Nanobody variants against Brevibacillus FliW

The target was the flagellar assembly factor FliW from Brevibacillus. The site combined a short helix bearing aromatic and aliphatic side chains, hydrophobic residues on nearby strands, and loops rich in polar and charged residues. The binder was a nanobody (VHH) of 113 residues. All structures and binding effects were computed, not measured.

Target sequence: MMYQQEKMGKLYIVEGMIGFSNLHEYQLVQENPEMPFLSLQSLEEQGISFWVVDPFLFFKDYEFDLPRSVREALEITEESQVVILSVMTIRGKDQITVNLKSPLVINVENRKATQFILQGDHYNLRQPLLLQKEKPVTK

Starting nanobody: DVQLVESGGGLVQPGGSLRLSCAASESIARISPVAWYRQGPGEQRELVAVINFLGMTLYADSVKGRFTISRDNAKNMVYLLMSNLRPEDTAVYYCNRYRGSPWGQGTQVTVSS

In silico complex, binder last:
């Protein structure tokens, strides 16, 4: 019994993930508790899933404002608990990239989420990630 | 400004346990994660553990398997359960939210035989 999957709750992704707009119901699953990423699995179509990570664990300068449309769609207020996840592509131990341009925003309390595309050229669709060297920096 | 307040430190024997608490004086930031750091005598402050609102965690290698970070979302609290403590864990422990809340006063943990 080396690993146990843990369910991290269900999400309703309002307009679906990019490229999968007709799929709304997903489950977050921790397939490997020793790794800092989750599986976002469609509950509507077998075989559709995404690796996701909290980008703020690795990219300390990552920041953006939530557009009003996102805040309204997810019913986000000043008291809301919000999590950001980014799609991660794993090709091998040293070939990991993170989509920082299209964050998935989650209202933890009502479990609604939306993926949206940041404007401008500040953030990369395929930002390299080196897991063994990416740590939060303190002052 | 949201201020994070550390508590739960103390003097313990090697092999002992402590649970540290991190509480916001006001509403905590909506976008996490929250981290525990420590600073030993004459040392730089170092990351110990990180947790976000969903419970995703990251640990420094030096504490993996001995420390557990957890979060109570209803109480807006973050905890650090420290087990099997060693003298090298002696430090002032701080909690901080992502992107630089001001540092609190910290809570002293002293592990001494």
């Amino acid at each position: 019994m080396m690993y146990q999957q843990e369910k991290m709750g269900k999400l309703y992704i309002v307009e679906g993930m990019i490229g999968f707009s007709n799929l709304h119901e997903y489950q977050l699953v921790q397939e490997n508790p020793e790794m800092p990423f989750l599986s976002l699995q469609s509950l509507e179509e077998q075989g559709i899933s995404f690796w996701v990570v909290d980008p703020f664990l690795f990219f300390k300068d990552y920041e953006f404002d939530l557009p009003r449309s996102v805040r309204e769609a997810l019913e986000i207020t000043e008291e809301s608990q919000v999590v950001i996840l980014s799609v991660m592509t794993i090709r091998g131990k040293d070939q990991i990239t993170v989509n920082l341009k299209s964050p998935l925003v989650i209202n933890v309390e009502n479990r609604k989420a939306t993926q949206f595309i940041l404007q401008g050229d500040h953030y990369n669709l395929r930002q390299p990630l080196l897991l063994q060297k990416e740590k939060p920096v303190t002052k | 400004d949201v201020q994070l307040v550390e508590s739960g430190g103390g003097l313990v024997q090697p092999g002992g346990s402590l649970r540290l608490s991190c509480a916001a004086s006001e509403s905590i930031a909506r976008i996490s994660p929250v981290a525990w750091y420590r600073q030993g005598p004459g040392e730089q402050r170092e990351l110990v553990a990180v947790i976000n609102f969903l419970g995703m965690t990251l640990y420094a290698d030096s504490v993996k398997g001995r420390f557990t970070i957890s979060r109570d979302n209803a109480k807006n609290m973050v905890y650090l359960l420290m087990s099997n403590l060693r003298p090298e864990d002696t430090a002032v422990y701080y909690c901080n939210r992502y992107r630089g809340s001001p540092w609190g006063q910290g809570t002293q943990v002293t592990v001494s035989s």

Numbering ran sequentially along each chain and followed no antibody scheme. Each variant was built on and compared with the baseline, the best design up to that point.

1. M56->N, L58->I and R99->K, made in the starting nanobody, were predicted to weaken binding greatly. In CDR2, M56 had rested against target L38, V53, D54 and L85, a mostly nonpolar patch that probably suited asparagine poorly. In CDR3, R99 had formed salt bridges with target D61 and E63. The variant could not be placed reliably, so its contacts were unknown, and it was dropped.

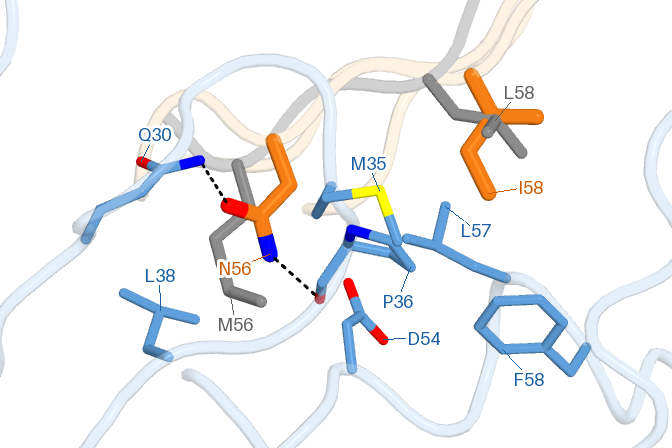
M56->N and L58->I near target P36, L38, D54 and L57, with old side chains in gray, new ones in orange and target residues in blue. Each close-up shows one of several predicted models, with close polar atoms joined by dashes; the text follows the consensus of the predictions, so the two can differ.

2. With L58->G and R99->Y, the modelled interaction got much weaker. No dependable pose emerged. Binder L58 had held no steady contact, but glycine may have loosened its strand, and tyrosine could not reproduce the charge pairing of R99 with target D61 and E63. The starting design remained the baseline.

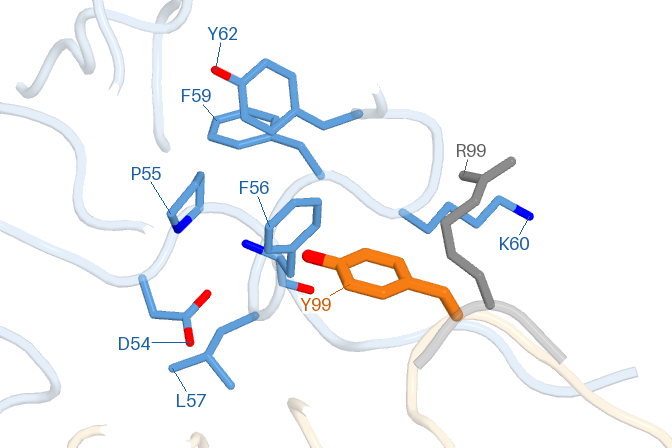
R99->Y, with the variant laid onto the earlier pose, near target F56, F59, K60 and Y62.

3. Y98->D and R99->T gave a far poorer predicted binder and were discarded. Binder Y98 had leaned on target F56 and K60 and hydrogen-bonded to the backbone of target F59, K60 and Y62. The changes removed that ring and made CDR3 more negative beside acidic target residues. Repulsion was plausible, although no trustworthy pose was available to show it.

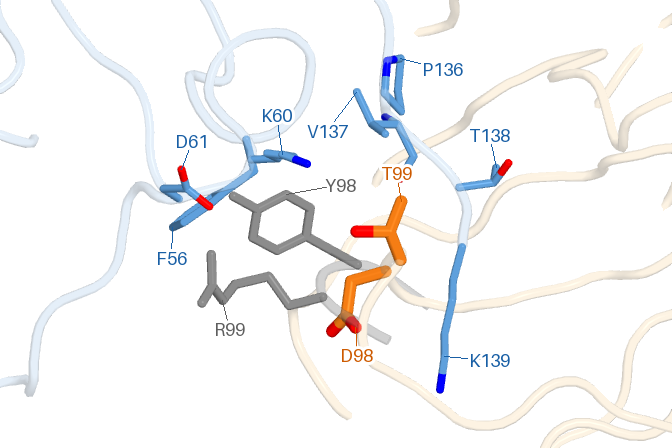
Y98->D and R99->T, with the variant laid onto the earlier pose, near target F56, K60 and D61.

4. F53->V and Y98->N were predicted to improve binding, and this variant became the baseline. Binder V53 kept the contacts with target Q81 and V83, while N98 exchanged the tyrosine's interactions for a hydrogen bond to the backbone of target F56. Elsewhere, binder R30 reached target E79, R99 bonded to the backbone of target Y62, and I31 lost target F56. Smaller side chains may have let the loops settle differently, but neither change could be credited alone.

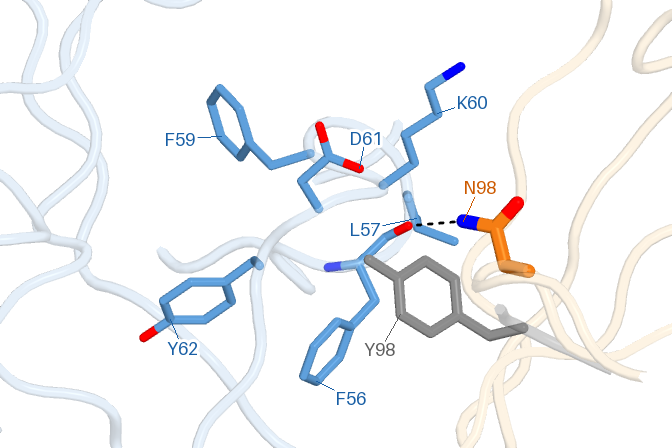
Y98->N beside target F56, F59, K60 and Y62.

5. The combination of S32->I, M56->F, L58->D and N98->Y was predicted to impair binding severely and was not kept. Binder L58 had by now settled against target L57 and F58, where a carboxylate would be costly to bury. A rigid ring might also have fitted poorly in the space occupied by binder M56. Without a reliable pose, both ideas remained inferences.

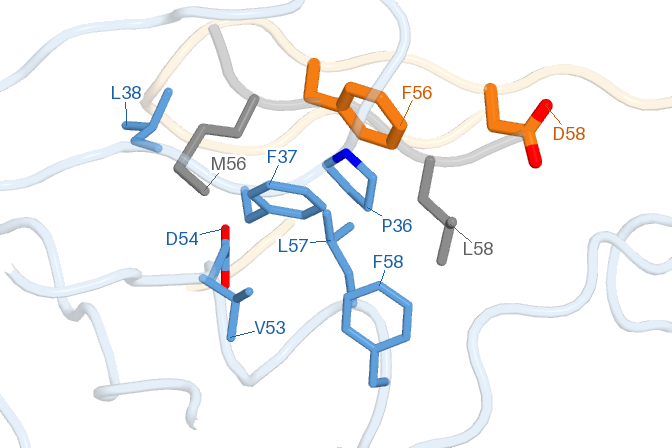
M56->F and L58->D among target P36, L38, L57 and F58.

6. R30->K, I31->Y, V50->Y and R99->A made the modelled interaction far weaker, leaving the baseline unchanged. Binder V50 had sat against target L57, where tyrosine may have been too bulky, and alanine could not maintain the salt bridge from R99 to target E63. Binder R30 had contacted target E78, E79 and S80. The new arrangement was too uncertain to read.

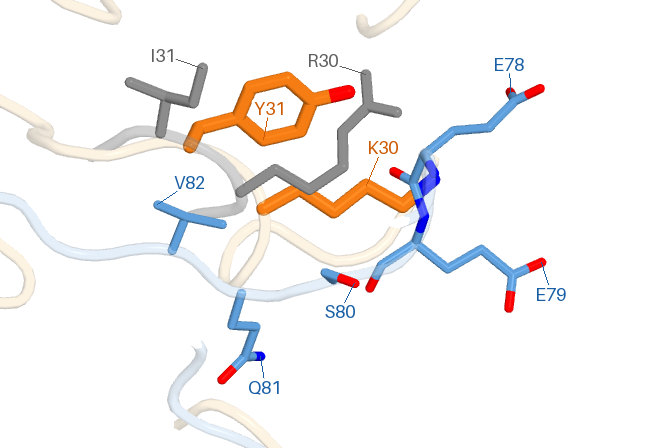
R30->K and I31->Y, with the variant laid onto the earlier pose, near target E78 through V82.

7. R30->S, I31->Y and R99->K produced a better predicted binder and were carried forward. The pose shifted. Binder I31 had lacked a steady contact, whereas Y31 lay against target F56, V82 and I84. Binder S30 only grazed target S80 and V82, and K99 brushed target E63 without the former salt bridge. The new aromatic packing probably outweighed the lost arginine contacts.

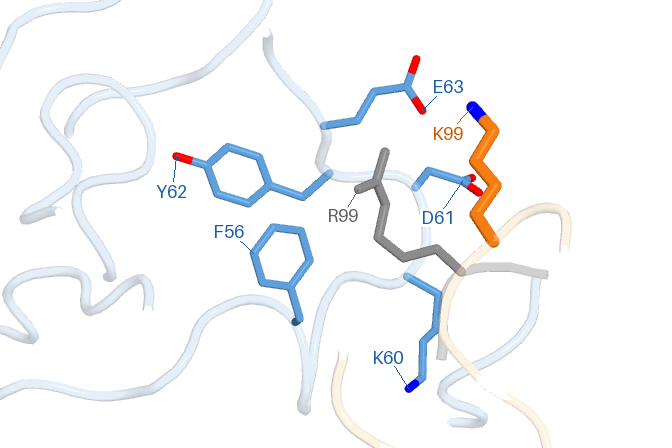
R99->K near target K60, D61, Y62 and E63.

8. M56->N, L58->I and N98->Y were predicted to weaken binding sharply and were set aside. No credible pose was found. Binder M56 had still covered the patch around target L38 and L85, L58 had touched target P36, L57 and F58, and N98 had met target F56. A polar residue and a differently branched one may have disrupted the nonpolar face of CDR2, although the tyrosine could also have contributed.

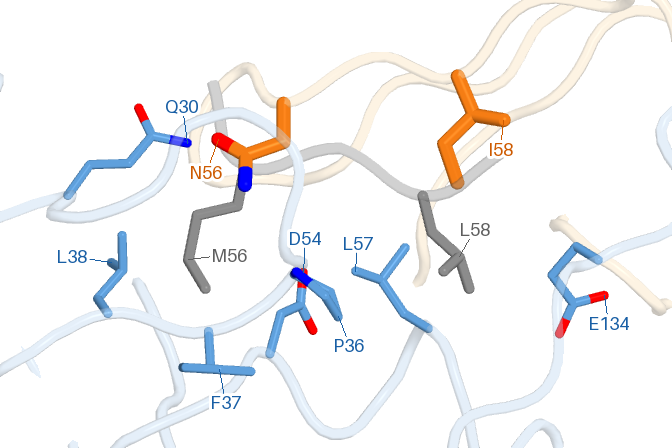
M56->N and L58->I near target P36, F37, L38 and L57.

9. After I28->L, S30->N, S32->I and S101->G, the modelled interaction got stronger, and all four changes entered the baseline. Binder I32 packed against target F56, where serine had made no lasting contact. Binder L28, N30 and G101 had no steady partners on the target. Extra cover for the target's phenyl ring was the simplest explanation, though effects on loop shape could not be excluded.

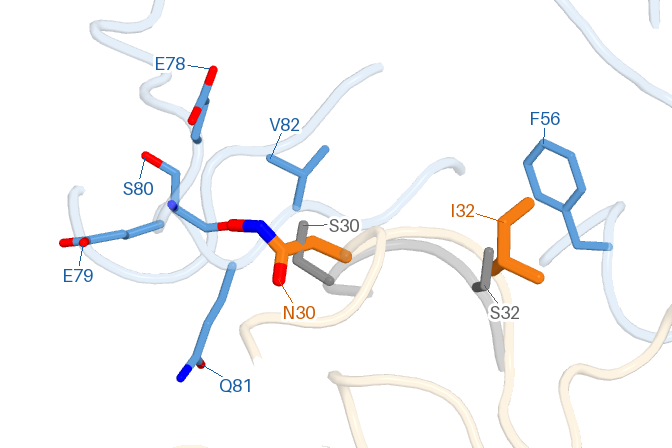
S30->N and S32->I with target F56, S80, Q81 and V82.

10. The variant with N30->E, Y31->I, N52->P and M56->L was a much poorer predicted binder and was dropped. Binder Y31 had contacted target F56, L66, V82 and I84 and hydrogen-bonded to the backbone of target F64, a reach that isoleucine probably could not match. Proline lacked the amide side chain of binder N52, which had hydrogen-bonded to target D54. The variant's own placement was unresolved.

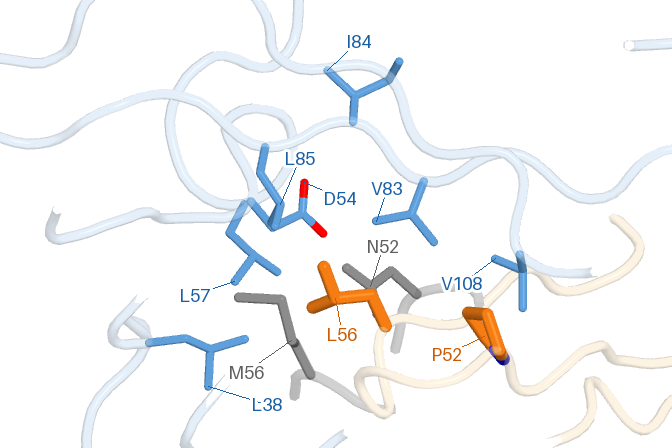
M56->L and N52->P near target L38, D54, V83 and L85.

11. N30->Q, P33->M and L58->I were predicted to impair binding heavily, so the baseline stood. Binder P33 had rested on target F56 and L57, and L58 on target P36, L57 and F58, while N30 had no steady partner. No firm pose resulted. Replacing compact proline with a long, flexible side chain may have spoiled the fit against the helix, as may the altered branching at binder position 58.

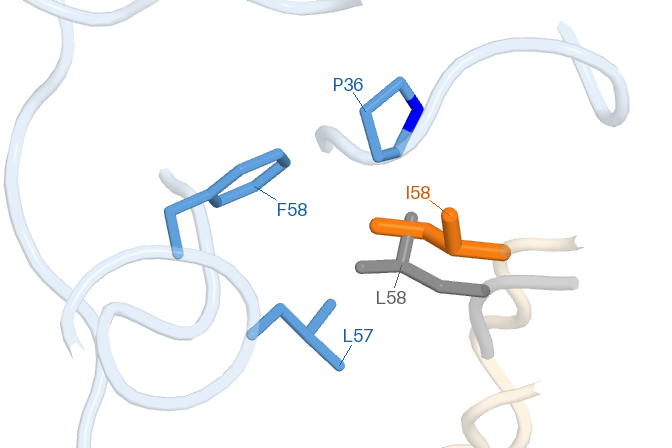
L58->I beside target P36, L57 and F58.

12. Y31->W, V53->I and L54->I were predicted to strengthen binding and formed the new baseline. Binder W31 retained target F56, L66, V82 and I84 without the tyrosine's hydrogen bond, suggesting that nonpolar surface mattered more there. Binder I54 added target M8 to its contacts with target V83 and V108. Binder I53 kept target Q81 but left V83, and binder L58 lost target P36. The individual contributions were not separated.

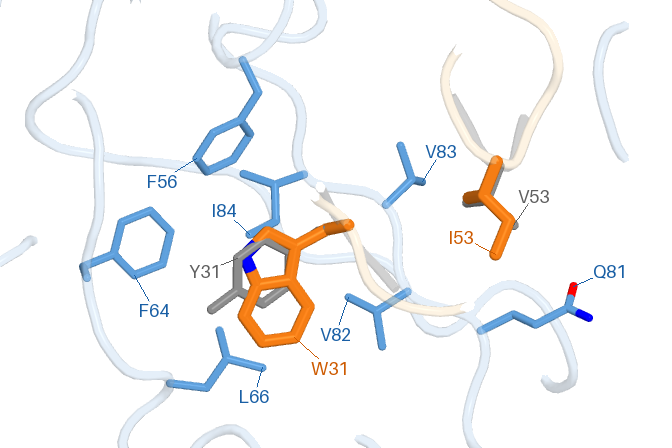
Y31->W and V53->I among target F56, L66, Q81, V82 and I84.

13. With I53->M and G55->L, the modelled interaction became far weaker, and neither change was kept. Binder I53 had lain against target Q81, while G55 had only skimmed target K7. These sparse contacts did not explain the loss, and the variant had no reliable pose. Glycine may have allowed a CDR2 turn that leucine would strain.

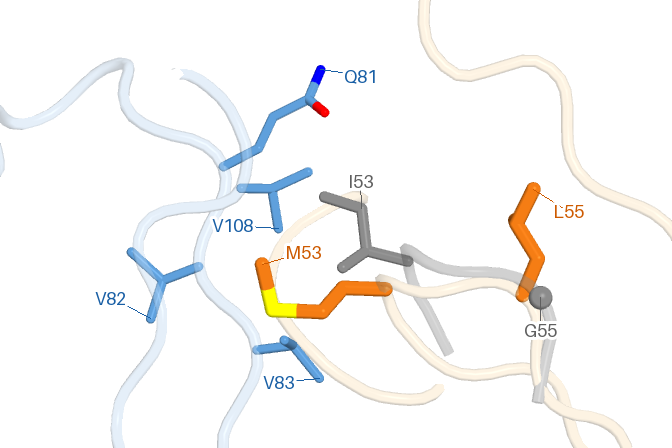
I53->M and G55->L, with the variant laid onto the earlier pose, near target Q81, V82, V83 and V108.

14. I53->L, G55->R and L58->G were predicted to weaken binding greatly and were discarded. Glycine at binder position 58 removed the side chain that had met target F58, while arginine brought bulk and charge to a position close to target K7. Either could have harmed the fit, but the complex was too uncertain to tell.

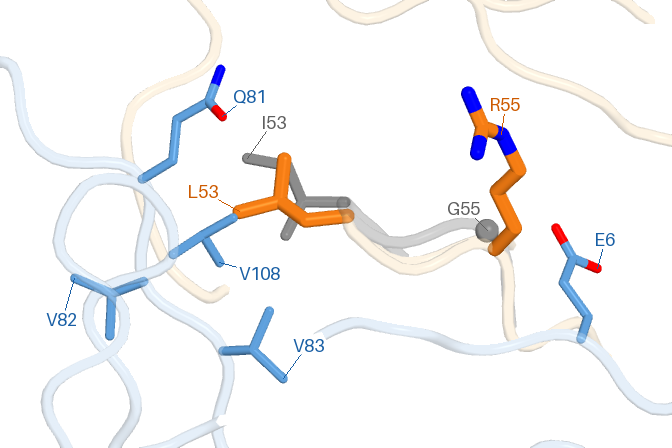
I53->L and G55->R near target E6, Q81, V83 and V108.

15. N30->L, I53->F and M56->I yielded a far poorer predicted binder, and the baseline was retained. Binder I56 touched target P36, L38 and L57 but lacked methionine's contacts with target V53, D54 and L85. Binder F53 reached target Q81 and V108, while I54 lost target V83 and V108. Binder L30 found no steady partner. The loss of CDR2 packing on the strands apparently outweighed new contacts from binder W31 to target F64 and from binder L58 to target P36.

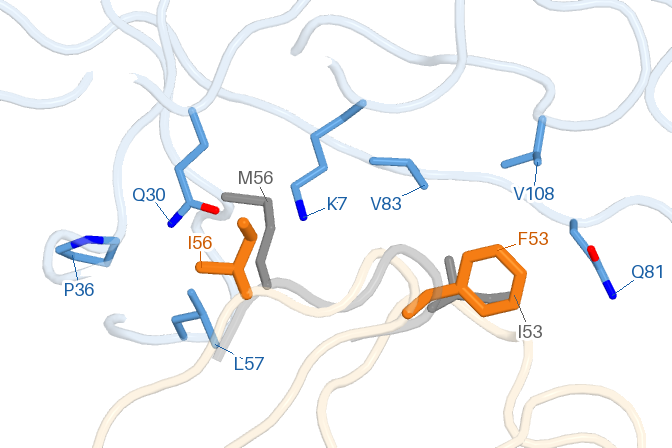
M56->I and I53->F with target P36, L57, Q81, V83 and V108.

16. A29->L, I53->S, L58->Y and K99->I were predicted to impair binding severely and were not carried forward. Binder A29 and K99 had made only glancing contacts, whereas I53 had packed against target Q81 and L58 against target F58. Serine offered less packing surface, and the larger leucine and tyrosine may have crowded the interface. No dependable pose was available to check this.

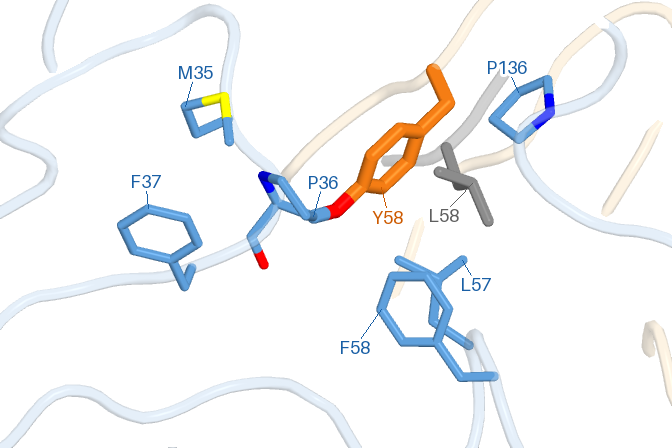
L58->Y near target M35, P36, L57 and F58.

17. W31->V, I32->S and N98->Y made the modelled interaction much weaker and were rejected. In a shifted pose, neither binder V31 nor S32 held a steady contact. Binder Y98 packed against target L57 and bonded to its backbone, replacing the bond from N98 to target F56. Binder P33 also lost target F56, N52 stopped packing against target D54, and I54 lost target M8. Dismantling the cluster around target F56 was the likely cause.

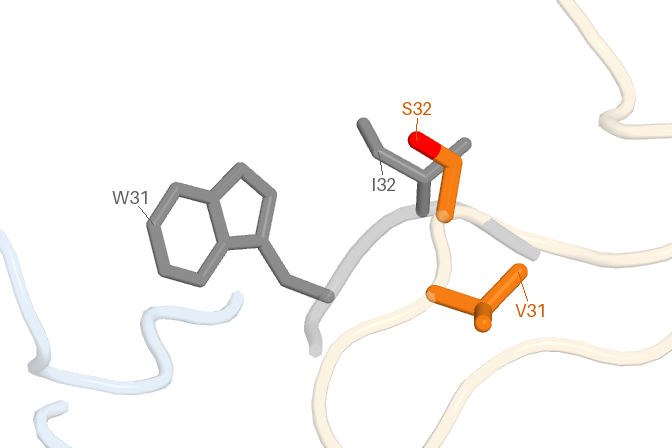
W31->V and I32->S, with the old binder laid onto the new pose and no target residue close enough to be drawn.

18. W31->I, V34->A, M56->F and N98->Y gave a much poorer predicted binder, which was dropped. The changes replaced the indole against target F56, L66, V82 and I84, the methionine by target L38 and L85, and the asparagine bonded to the helix backbone. Binder V34 had no steady target contact but may have supported the fold. With no reliable pose, the loss could not be assigned to any one change.

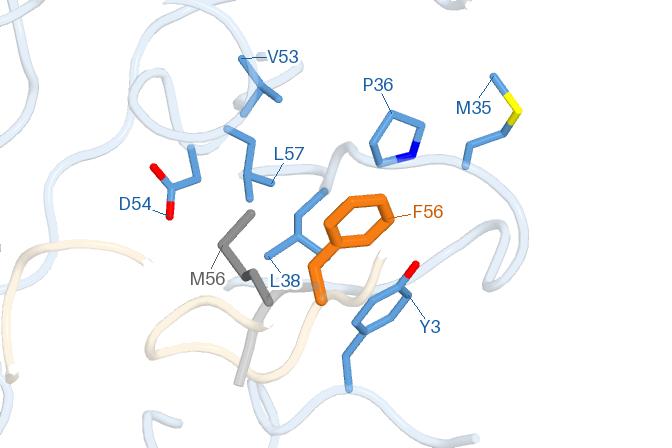
M56->F among target P36, L38, V53, D54 and L57.

The best design overall was variant 12, which accumulated the changes of variants 4, 7, 9 and 12. It was a far better predicted binder than the start, and its interface was modelled with confidence.

Final nanobody: DVQLVESGGGLVQPGGSLRLSCAASESLANWIPVAWYRQGPGEQRELVAVINIIGMTLYADSVKGRFTISRDNAKNMVYLLMSNLRPEDTAVYYCNRNKGGPWGQGTQVTVSS

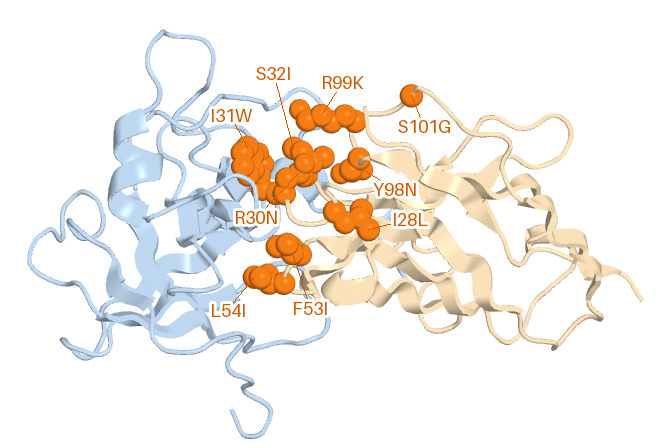
The whole final complex, with the target in pale blue, the binder in pale orange and side chains that differ from the start as orange spheres.

The predictions favored a binder that surrounded target F56 with nonpolar side chains. This meant a large aromatic residue at binder position 31, where tryptophan also reached target L66, V82 and I84, supported by binder I32 and P33. In CDR3, a small polar N98 bonded to the backbone of target F56. The early polar contacts of binder R30 and R99 appeared dispensable once an aromatic residue occupied position 31.

In CDR2, the predictions favored flexible M56 against target L38, V53, D54 and L85, with N52 hydrogen-bonded to target D54. Aliphatic binder residues completed this face: V50 on target L57, I53 on target Q81, I54 on target M8, V83 and V108, and L58 on target F58. In the binder's framework, D61 also met target K133 and the backbone of target E134.

The predictions argued against replacing binder M56, L58 or G55, shrinking the aromatic residue at 31, or restoring tyrosine at 98, since every variant that did so was a far poorer predicted binder. None of these changes was tested alone, however. I31->Y, S32->I and R99->K each appeared in a much poorer predicted binder before joining a better one, so a failed combination did not rule out each of its parts.